Side-chain swaps in an antibody Fv against diadenosine hexaphosphate hydrolase

The target was diadenosine hexaphosphate hydrolase from Thermus thermophilus: MELGAGGVVFNAKREVLLLRDRMGFWVFPKGHPEPGESLEEAAVREVWEETGVRAEVLLPLYPTRYVNPKGVEREVHWFLMRGEGAPRLEEGMTGAGWFSPEEARALLAFPEDLGLLEVALERLPL

The starting Fv, numbered sequentially along each chain (prefixed H: and L:, with target residues unprefixed), was: VH: QVQLQQSGPRLVRPSQTLSLTCAISGDSITNRLYAWSWIRQSPSRGLEWLGRTLYVEDWLNDYAVSVKSRITVNPDTSRNQFTLQLNSVTPEDTALYYCARGPLGRKFGLNVFDYWGQGTLVTVSS VL: QSALTQPASVSGSPGQSITISCTGTSSVVEEPDNLSWYQQHPDKAPKVLLYEVSKRASGVSSRFSGSKSGNTASLTISGLQAEDQADYHCSSLGEDEPVVFGGGTKLTVL

In silico complex, binder last:
């Protein structure tokens, strides 16, 4: 089991932050926690490192699980966040942007991310 | 209805630049849900994706490895069109060239092409 | 994947079912891969038939179906009709590119 932590980040316009990976898939920012780091701390750090967005955690969401091509189980813990500012591209990513919920539903590559988006929207303060 | 209309020269001399234009009606080149591609077809290589441009926060480009050093795809928002420039052409670049639109997300077929231009046969010959 | 391999030609009679194969697809993603099928009549641009292996594009007849097993995808056309005579291309995610195409299959209806 390998752990991950990531953010579902909204701005004041209720747009969500997405990254485009090297294969062109739109996904939420995530990464591995470092030694001694809480999952929440890792999620905030990964959002910053991958996008340059300083984000503030509002509440935890539910974890998602999958098995990678090597047969290793992965479990990603997600946090609903608020952040602002134009994202910047980091090495290994081919795009980043803020998207309306309608746009995000059309762009997200994986079904588990679509489910996560809907729960995040339901939990996001007005 | 979305329509793609191609224009440009049909004969290009070796070592010169192949330049084609694709005009868009029924959609905007800045539609954040789609990318705008060039594809060519020859008897020896079949269909071959060359590159694309897309708009998110800014313009992004992806190019096929085989032509990456010679290709540029340029959007023109004021005319709602995009161009292909292929530098230093050889007879191997003789092909039927198409422009095409493709969704960026899974909802309507990630990386498929739903609308195509009429095609332009370009011959590279001295 | 460096190449997608399709048979050069396939033939069938009206009313029969035929299958066109596409081998060498990649499995780099955990979801069904990004495999599509296109139909191309002479002097026309390709038209998408299927995407994500088996999903039919808008307006495409249920006579067209898709499947995948291992590294081989299949397009099946049931109830073959004269107007199905065309070239068929598969496409998938490439190793270093978002799209690669197979070499194409000419379908002849006898």
């Amino acid at each position: 089991m390998e752990l991950g932590a990531g953010g579902v980040v909204f701005n004041a316009k209720r747009e969500v932050l997405l990254l485009r990976d090297r294969m062109g898939f739109w996904v939420f920012p995530k990464g591995h926690p470092e030694p001694g780091e809480s999952l929440e701390e890792a999620a905030v750090r990964e959002v910053w490192e991958e996008t340059g967005v300083r984000a503030e955690v509002l509440l935890p969401l539910y974890p998602t699980r999958y098995v990678n091509p090597k047969g290793v189980e992965r479990e990603v813990h997600w946090f609903l966040m608020r952040g602002e500012g134009a994202p910047r591209l980091e090495e290994g990513m081919t795009g980043a942007g803020w998207f309306s919920p309608e746009e995000a539903r059309a762009l997200l590559a994986f079904p588990e991310d679509l489910g996560l988006l809907e729960v995040a929207l339901e939990r996001l303060p007005l | 209805q979305v329509q793609l209309q191609q224009s440009g020269p049909r004969l290009v001399r070796p070592s010169q630049t192949l330049s084609l234009t694709c005009a868009i009606s029924g959609d905007s080149i800045t539609n954040r849900l789609y990318a705008w591609s060039w594809i060519r077809q020859s008897p020896s290589r079949g269909l071959e994706w060359l590159g694309r441009t897309l708009y998110v926060e800014d313009w992004l480009n992806d190019y096929a490895v085989s032509v990456k050093s010679r290709i540029t795809v340029n959007p023109d928002t004021s005319r709602n069109q995009f161009t292909l420039q292929l530098n230093s052409v050889t007879p191997e670049d003789t092909a039927l060239y198409y422009c095409a639109r493709g969704p960026l997300g899974r909802k309507f077929g990630l990386n498929v092409f739903d609308y195509w231009g009429q095609g332009t046969l370009v011959t590279v010959s001295s | 994947q460096s190449a997608l391999t399709q048979p050069a030609s396939v033939s069938g009679s009206p009313g029969q079912s035929i299958t066109i194969s596409c081998t060498g697809t990649s499995s780099v993603v955990e979801e069904p891969d990004n495999l599509s099928w296109y139909q191309q009549h002479p002097d026309k641009a390709p038209k998408v038939l299927l995407y994500e292996v088996s999903k039919r594009a808008s307006g495409v007849s249920s006579r067209f179906s898709g499947s995948k097993s291992g590294n081989t995808a299949s397009l099946t056309i049931s109830g073959l009709q004269a107007e199905d005579q065309a070239d068929y291309h598969c496409s998938s995610l490439g190793e270093d590119e978002p799209v690669v195409f197979g070499g194409g299959t000419k379908l002849t209806v006898l």

All structures and effects on binding were computed rather than measured.

The first mutant combined H:R32→W, L:V29→Y and L:E95→W. In CDR-H1, H:R32 had hydrogen-bonded to the W98 backbone, lain against F99 and formed a salt bridge with E103. L:V29 in CDR-L1 had no steady contact, and L:E95 in CDR-L3 grazed M23. Predicted binding was far weaker than in the parent, the best design so far. No reliable pose emerged; losing the arginine's polar bonds may have mattered, but no single swap could be blamed.

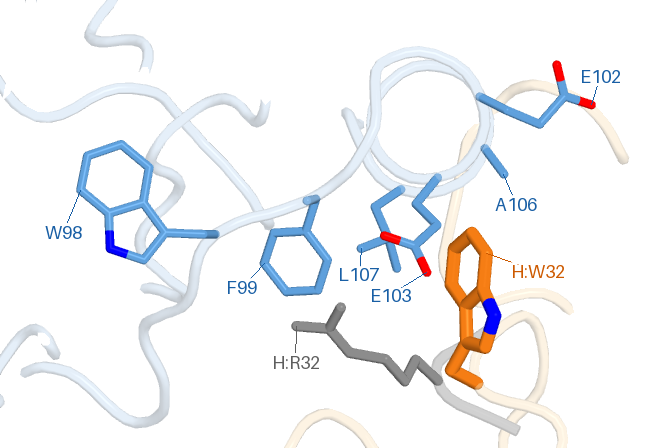
H:R32→W near W98, F99 and E103, with the old side chain gray, the new one orange and target residues blue. The close-ups each come from a single predicted structure, whose polar contacts are dashed; the discussion ignores those that don't recur across predictions.

H:N111→I altered a CDR-H3 residue with no steady target contact. Its computed effect on binding was strongly negative. The Fv could not be placed with confidence, and lost contacts offered no explanation; perhaps the asparagine supported the loop's shape.

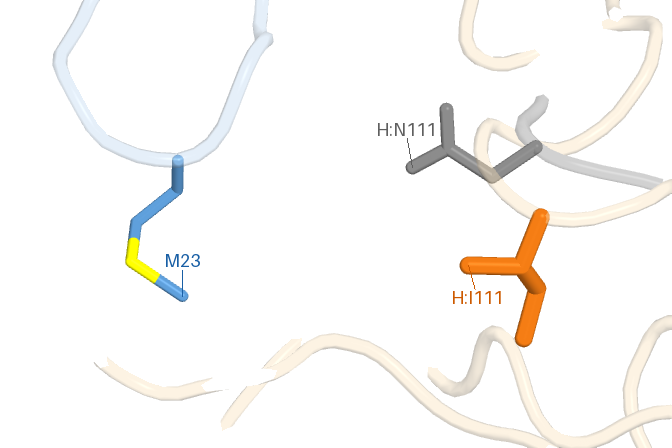
H:N111→I beside M23.

H:L110→F replaced a CDR-H3 leucine that rested against F25. The swap was predicted to enhance affinity, and this mutant became the parent. The phenylalanine met both G24 and F25, while H:K107 gained a backbone hydrogen bond with A106 and L:P32 reached F25. The broader aromatic side chain probably covered this patch of strand more fully.

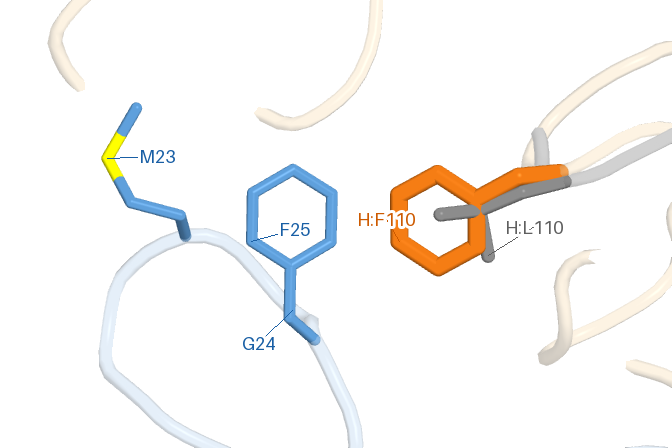
H:L110→F with M23, G24 and F25.

H:D58→E lengthened a CDR-H2 acid that had no regular partner on the target. Modeling suggested that the binder lost affinity. The glutamate found no partner either. Elsewhere, L:E31 reached P69 and L:D96 paired with R22, but L:P32 left the target's F110 and L:L93 left M23. Nothing at the swapped site explained the loss.

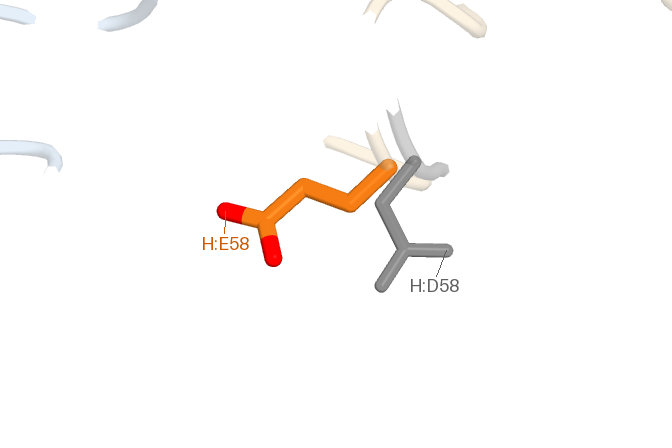
H:D58→E, with no target residue near enough to draw.

L:G94→A added a methyl group at a CDR-L3 position lacking steady contact. The mutant was expected to bind more strongly than the parent, and replaced it. The alanine only brushed M23, hardly enough to explain the gain; it may have made the loop less flexible.

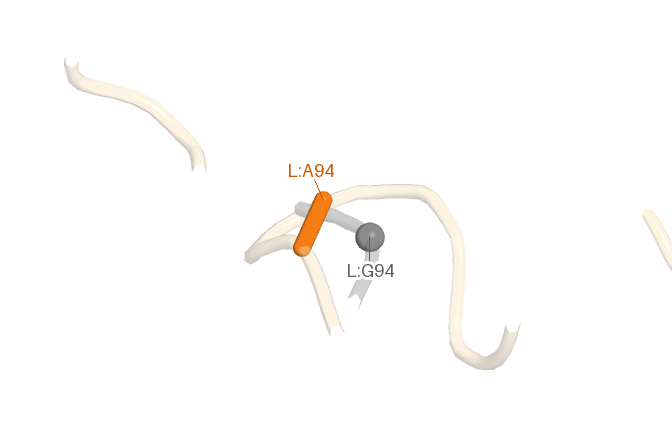
L:G94→A, with no target residue within drawing range.

H:E57→T shortened a CDR-H2 residue that lay against G97 and hydrogen-bonded to the W98 backbone. In this mutant, modeled binding was far weaker than in the parent. Threonine merely skimmed P87, A96, G97 and W98, while L:V29 picked up V67, N68 and G71. The short, branched side chain apparently failed to replace the bond to the strand.

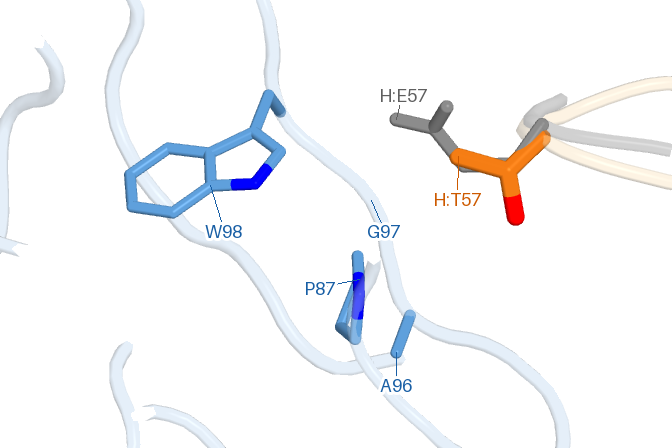
H:E57→T with P87, A96, G97 and W98.

H:V56→Q, H:G105→L and H:K107→Y came together. The CDR-H2 valine had nestled against W26 and F99. In CDR-H3, the glycine had grazed A106 and L107, and the lysine had held A106 through packing and a backbone hydrogen bond. The predicted effect was strongly negative, and no dependable pose remained. A polar group among aromatic rings or added bulk beside the helix could have been responsible.

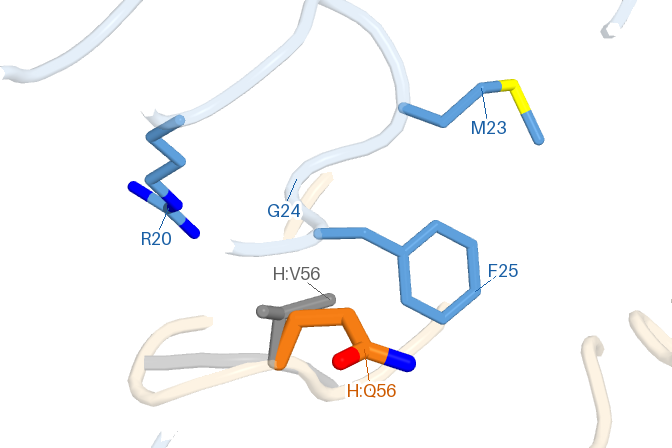
H:V56→Q with R20, M23, G24 and F25, the old binder laid onto the new pose.

L:E95→V removed the CDR-L3 acid that lightly touched M23. It was computed to be an affinity-reducing swap. Valine touched M23 just as lightly, and L:V29 gained contact there, but H:R106 and H:K107 lost their backbone bonds to A106, and H:R106 its packing against A109. The cost seemed indirect, arising from a looser hold by CDR-H3.

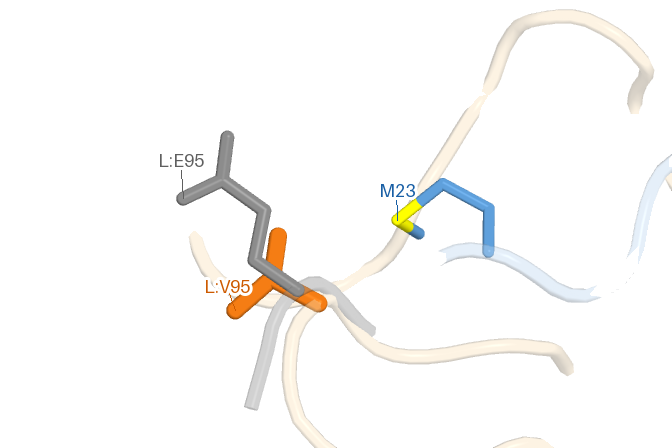
L:E95→V beside M23.

H:R32→K kept the charge of the CDR-H1 residue that engaged W98, F99 and E103. Modeling suggested that the binder probably lost affinity. Lysine preserved the W98 and F99 contacts, and H:E57 gained one with P87, but the salt bridge to E103 disappeared. Arginine's wider guanidinium group may have been needed to serve strand and helix at once.

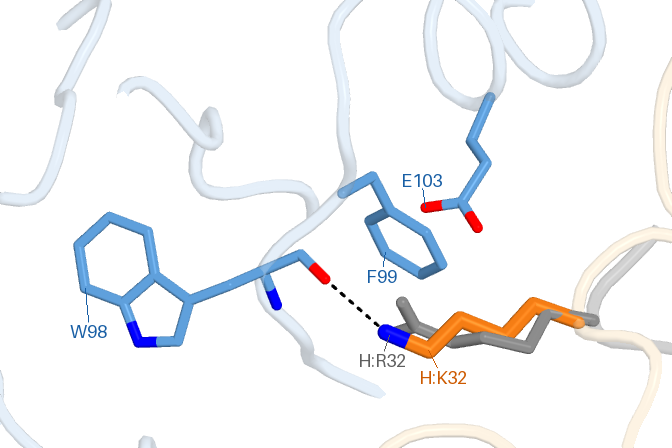
H:R32→K with W98, F99 and E103.

L:E31→F replaced a CDR-L1 glutamate at the fringe of F25. Stronger binding was expected of this mutant, which became the parent. The new ring lay against the target's F110, although H:F110 gave up G24. An aromatic side chain plausibly suited this nonpolar patch better than a carboxylate did.

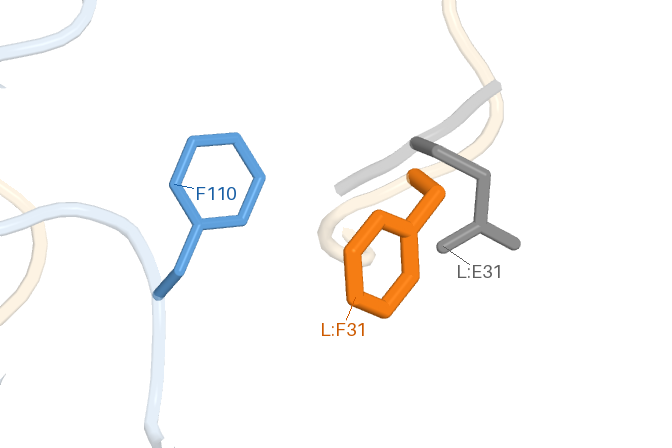
L:E31→F beside the target's F110.

H:E57→S trimmed the glutamate that now touched P87 and G97 and bonded to the W98 backbone. Predicted binding was weaker than in the parent. Serine only grazed A96, and new contacts of H:L54 with R20, L:V29 with P69 and L:F31 with V67 did not compensate. As with threonine, the likely cost was the missing hydrogen bond to the strand.

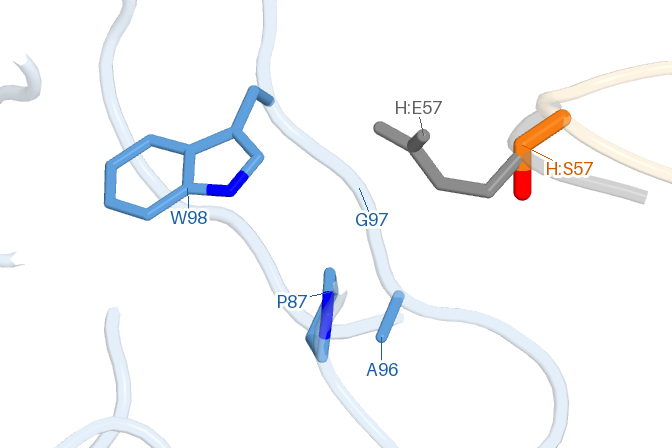
H:E57→S with P87, A96, G97 and W98.

L:P32→L exchanged a CDR-L1 proline seated against the target's F25 and F110. The modeled effect was strongly negative. Leucine made no lasting contact, L:V29 left F25, and H:R106 lost its hydrogen bond to A109, despite fresh packing on R20, M23 and L108 elsewhere. Proline's compact ring probably fitted the two aromatics and held the loop in place.

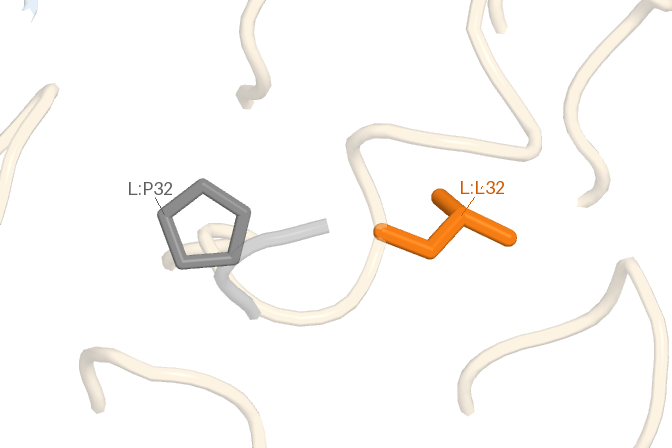
L:P32→L, the old binder laid onto the new pose, with no target residue near enough to draw.

H:K107→M removed the charge from the CDR-H3 residue that leaned on A106 and bonded to its backbone. The swap was predicted to reduce affinity. Methionine kept both interactions and added R105; H:F110 regained G24 and L:L93 met M23, while L:V29 left F25. These contacts did not readily explain the decline.

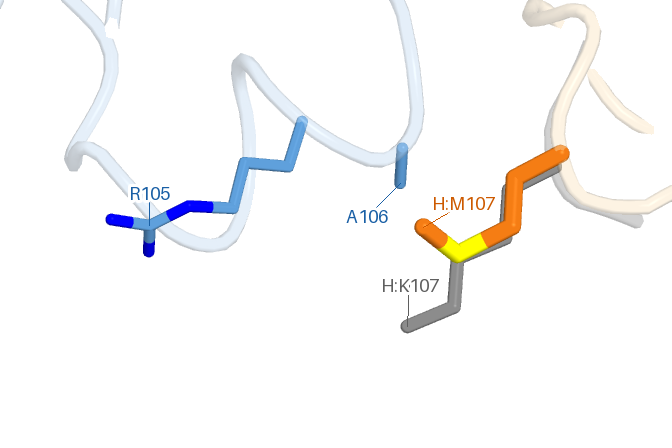
H:K107→M with R105 and A106.

H:L54→D, H:E57→W and L:E95→I were combined. H:L54 in CDR-H2 had brushed R20, H:E57 had engaged P87, G97 and W98, and L:E95 had skimmed M23. Modeling suggested a large loss of affinity. No trustworthy pose was found, so the damage could not be apportioned, though single swaps at two of these positions had already been unfavorable.

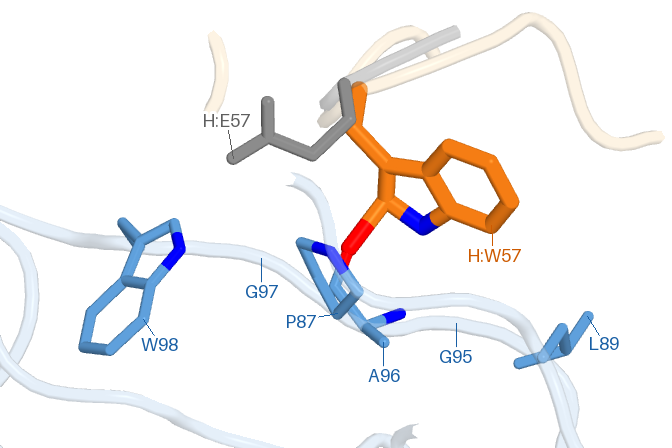
H:E57→W with P87, L89 and G95 through W98.

H:L54→F, H:E57→S and H:D58→E all fell in CDR-H2. The leucine had grazed R20, the glutamate had held P87, G97 and W98, and the aspartate had no steady contact. This mutant was expected to bind more strongly than the parent, and all three swaps were carried forward. H:F54 lay against R20, H:S57 hydrogen-bonded to the A96 backbone, H:E58 brushed L89, and L:L93 met M23. The serine and glutamate had each been unfavorable alone, so context appeared decisive. An aromatic ring can pair well with arginine, and here it may have positioned the loop so that serine could bond to the strand, but H:L54→F was never tested alone.

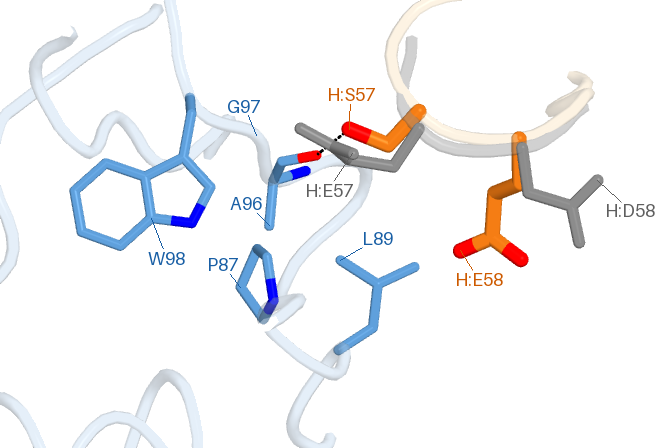
H:E57→S and H:D58→E with P87, L89, A96, G97 and W98.

L:F31→Y, L:P32→L and L:E95→D were made together. The phenylalanine by now only skimmed the target's F25 and F110, the proline sat against both, and the glutamate grazed M23. Computed binding was about as strong as in the parent, which was retained. L:Y31 settled against M23 and F25, L:L32 again lacked steady contact, L:D95 brushed R22 and M23, and L:E30 reached P69. The accompanying changes may have offset the loss of proline by covering F25 another way.

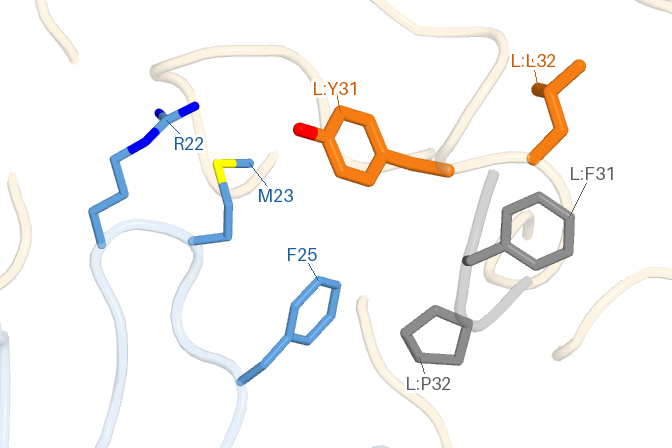
L:F31→Y and L:P32→L with R22, M23 and F25, the old binder laid onto the new pose.

H:L60→Q replaced a CDR-H2 leucine in slight contact with L89, T94 and G95. Its predicted effect was strongly negative. Glutamine pressed closer to L89 and T94, and contacts formed elsewhere with A96, L89 and F25, but H:L33 lost A106 and L:P32 lost both target phenylalanines. A closer fit at CDR-H2 may have tilted the Fv away from more valuable contacts.

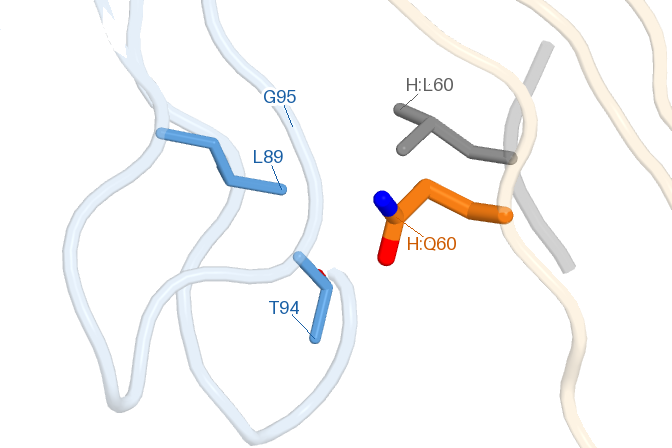
H:L60→Q with L89, T94 and G95.

The best design carried H:L54→F, H:E57→S, H:D58→E, H:L110→F, L:E31→F and L:G94→A. It had a confidently modeled interface and was predicted to bind far better than the starting Fv.

Its sequence was: VH: QVQLQQSGPRLVRPSQTLSLTCAISGDSITNRLYAWSWIRQSPSRGLEWLGRTFYVSEWLNDYAVSVKSRITVNPDTSRNQFTLQLNSVTPEDTALYYCARGPLGRKFGFNVFDYWGQGTLVTVSS VL: QSALTQPASVSGSPGQSITISCTGTSSVVEFPDNLSWYQQHPDKAPKVLLYEVSKRASGVSSRFSGSKSGNTASLTISGLQAEDQADYHCSSLAEDEPVVFGGGTKLTVL

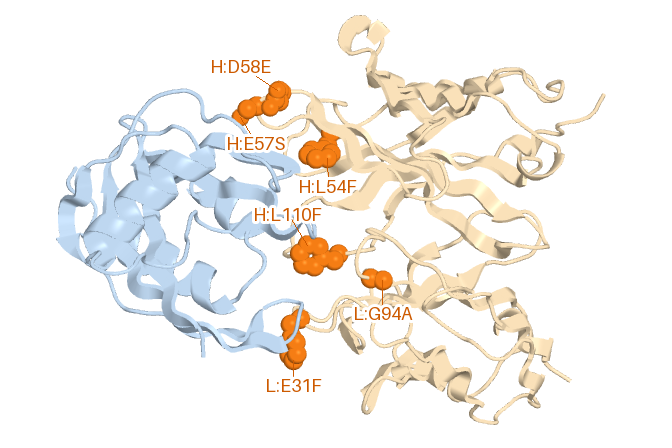
The whole final complex, with the target pale blue, the binder pale orange and side chains that differ from the start as orange spheres.

Overall, the predictions favored nonpolar cover for the target's M23, F25 and F110: aromatic rings at H:110 and L:31 and proline at L:32, supported by L:V29 and L:L93, with alanine preferred to glycine at L:94. On the strand from A96 to F99, they favored arginine at H:32, which also reached E103, and a side chain at H:57 able to hydrogen-bond to the backbone, either glutamate or, alongside H:F54 and H:E58, serine. H:V56 covered W26 and F99, while R20 met the ring of H:F54 and the acid of H:D62. The helix around A106 was held by H:L33 and the backbones of H:R106 and H:K107.

The predictions disfavored shortening H:57 or replacing L:P32 with leucine in isolation, as well as glutamine at H:60 and the nonpolar swaps at H:107, H:111 and L:95. Residues with little target contact were not necessarily free to change, and added contacts often failed to make up for disturbing established ones.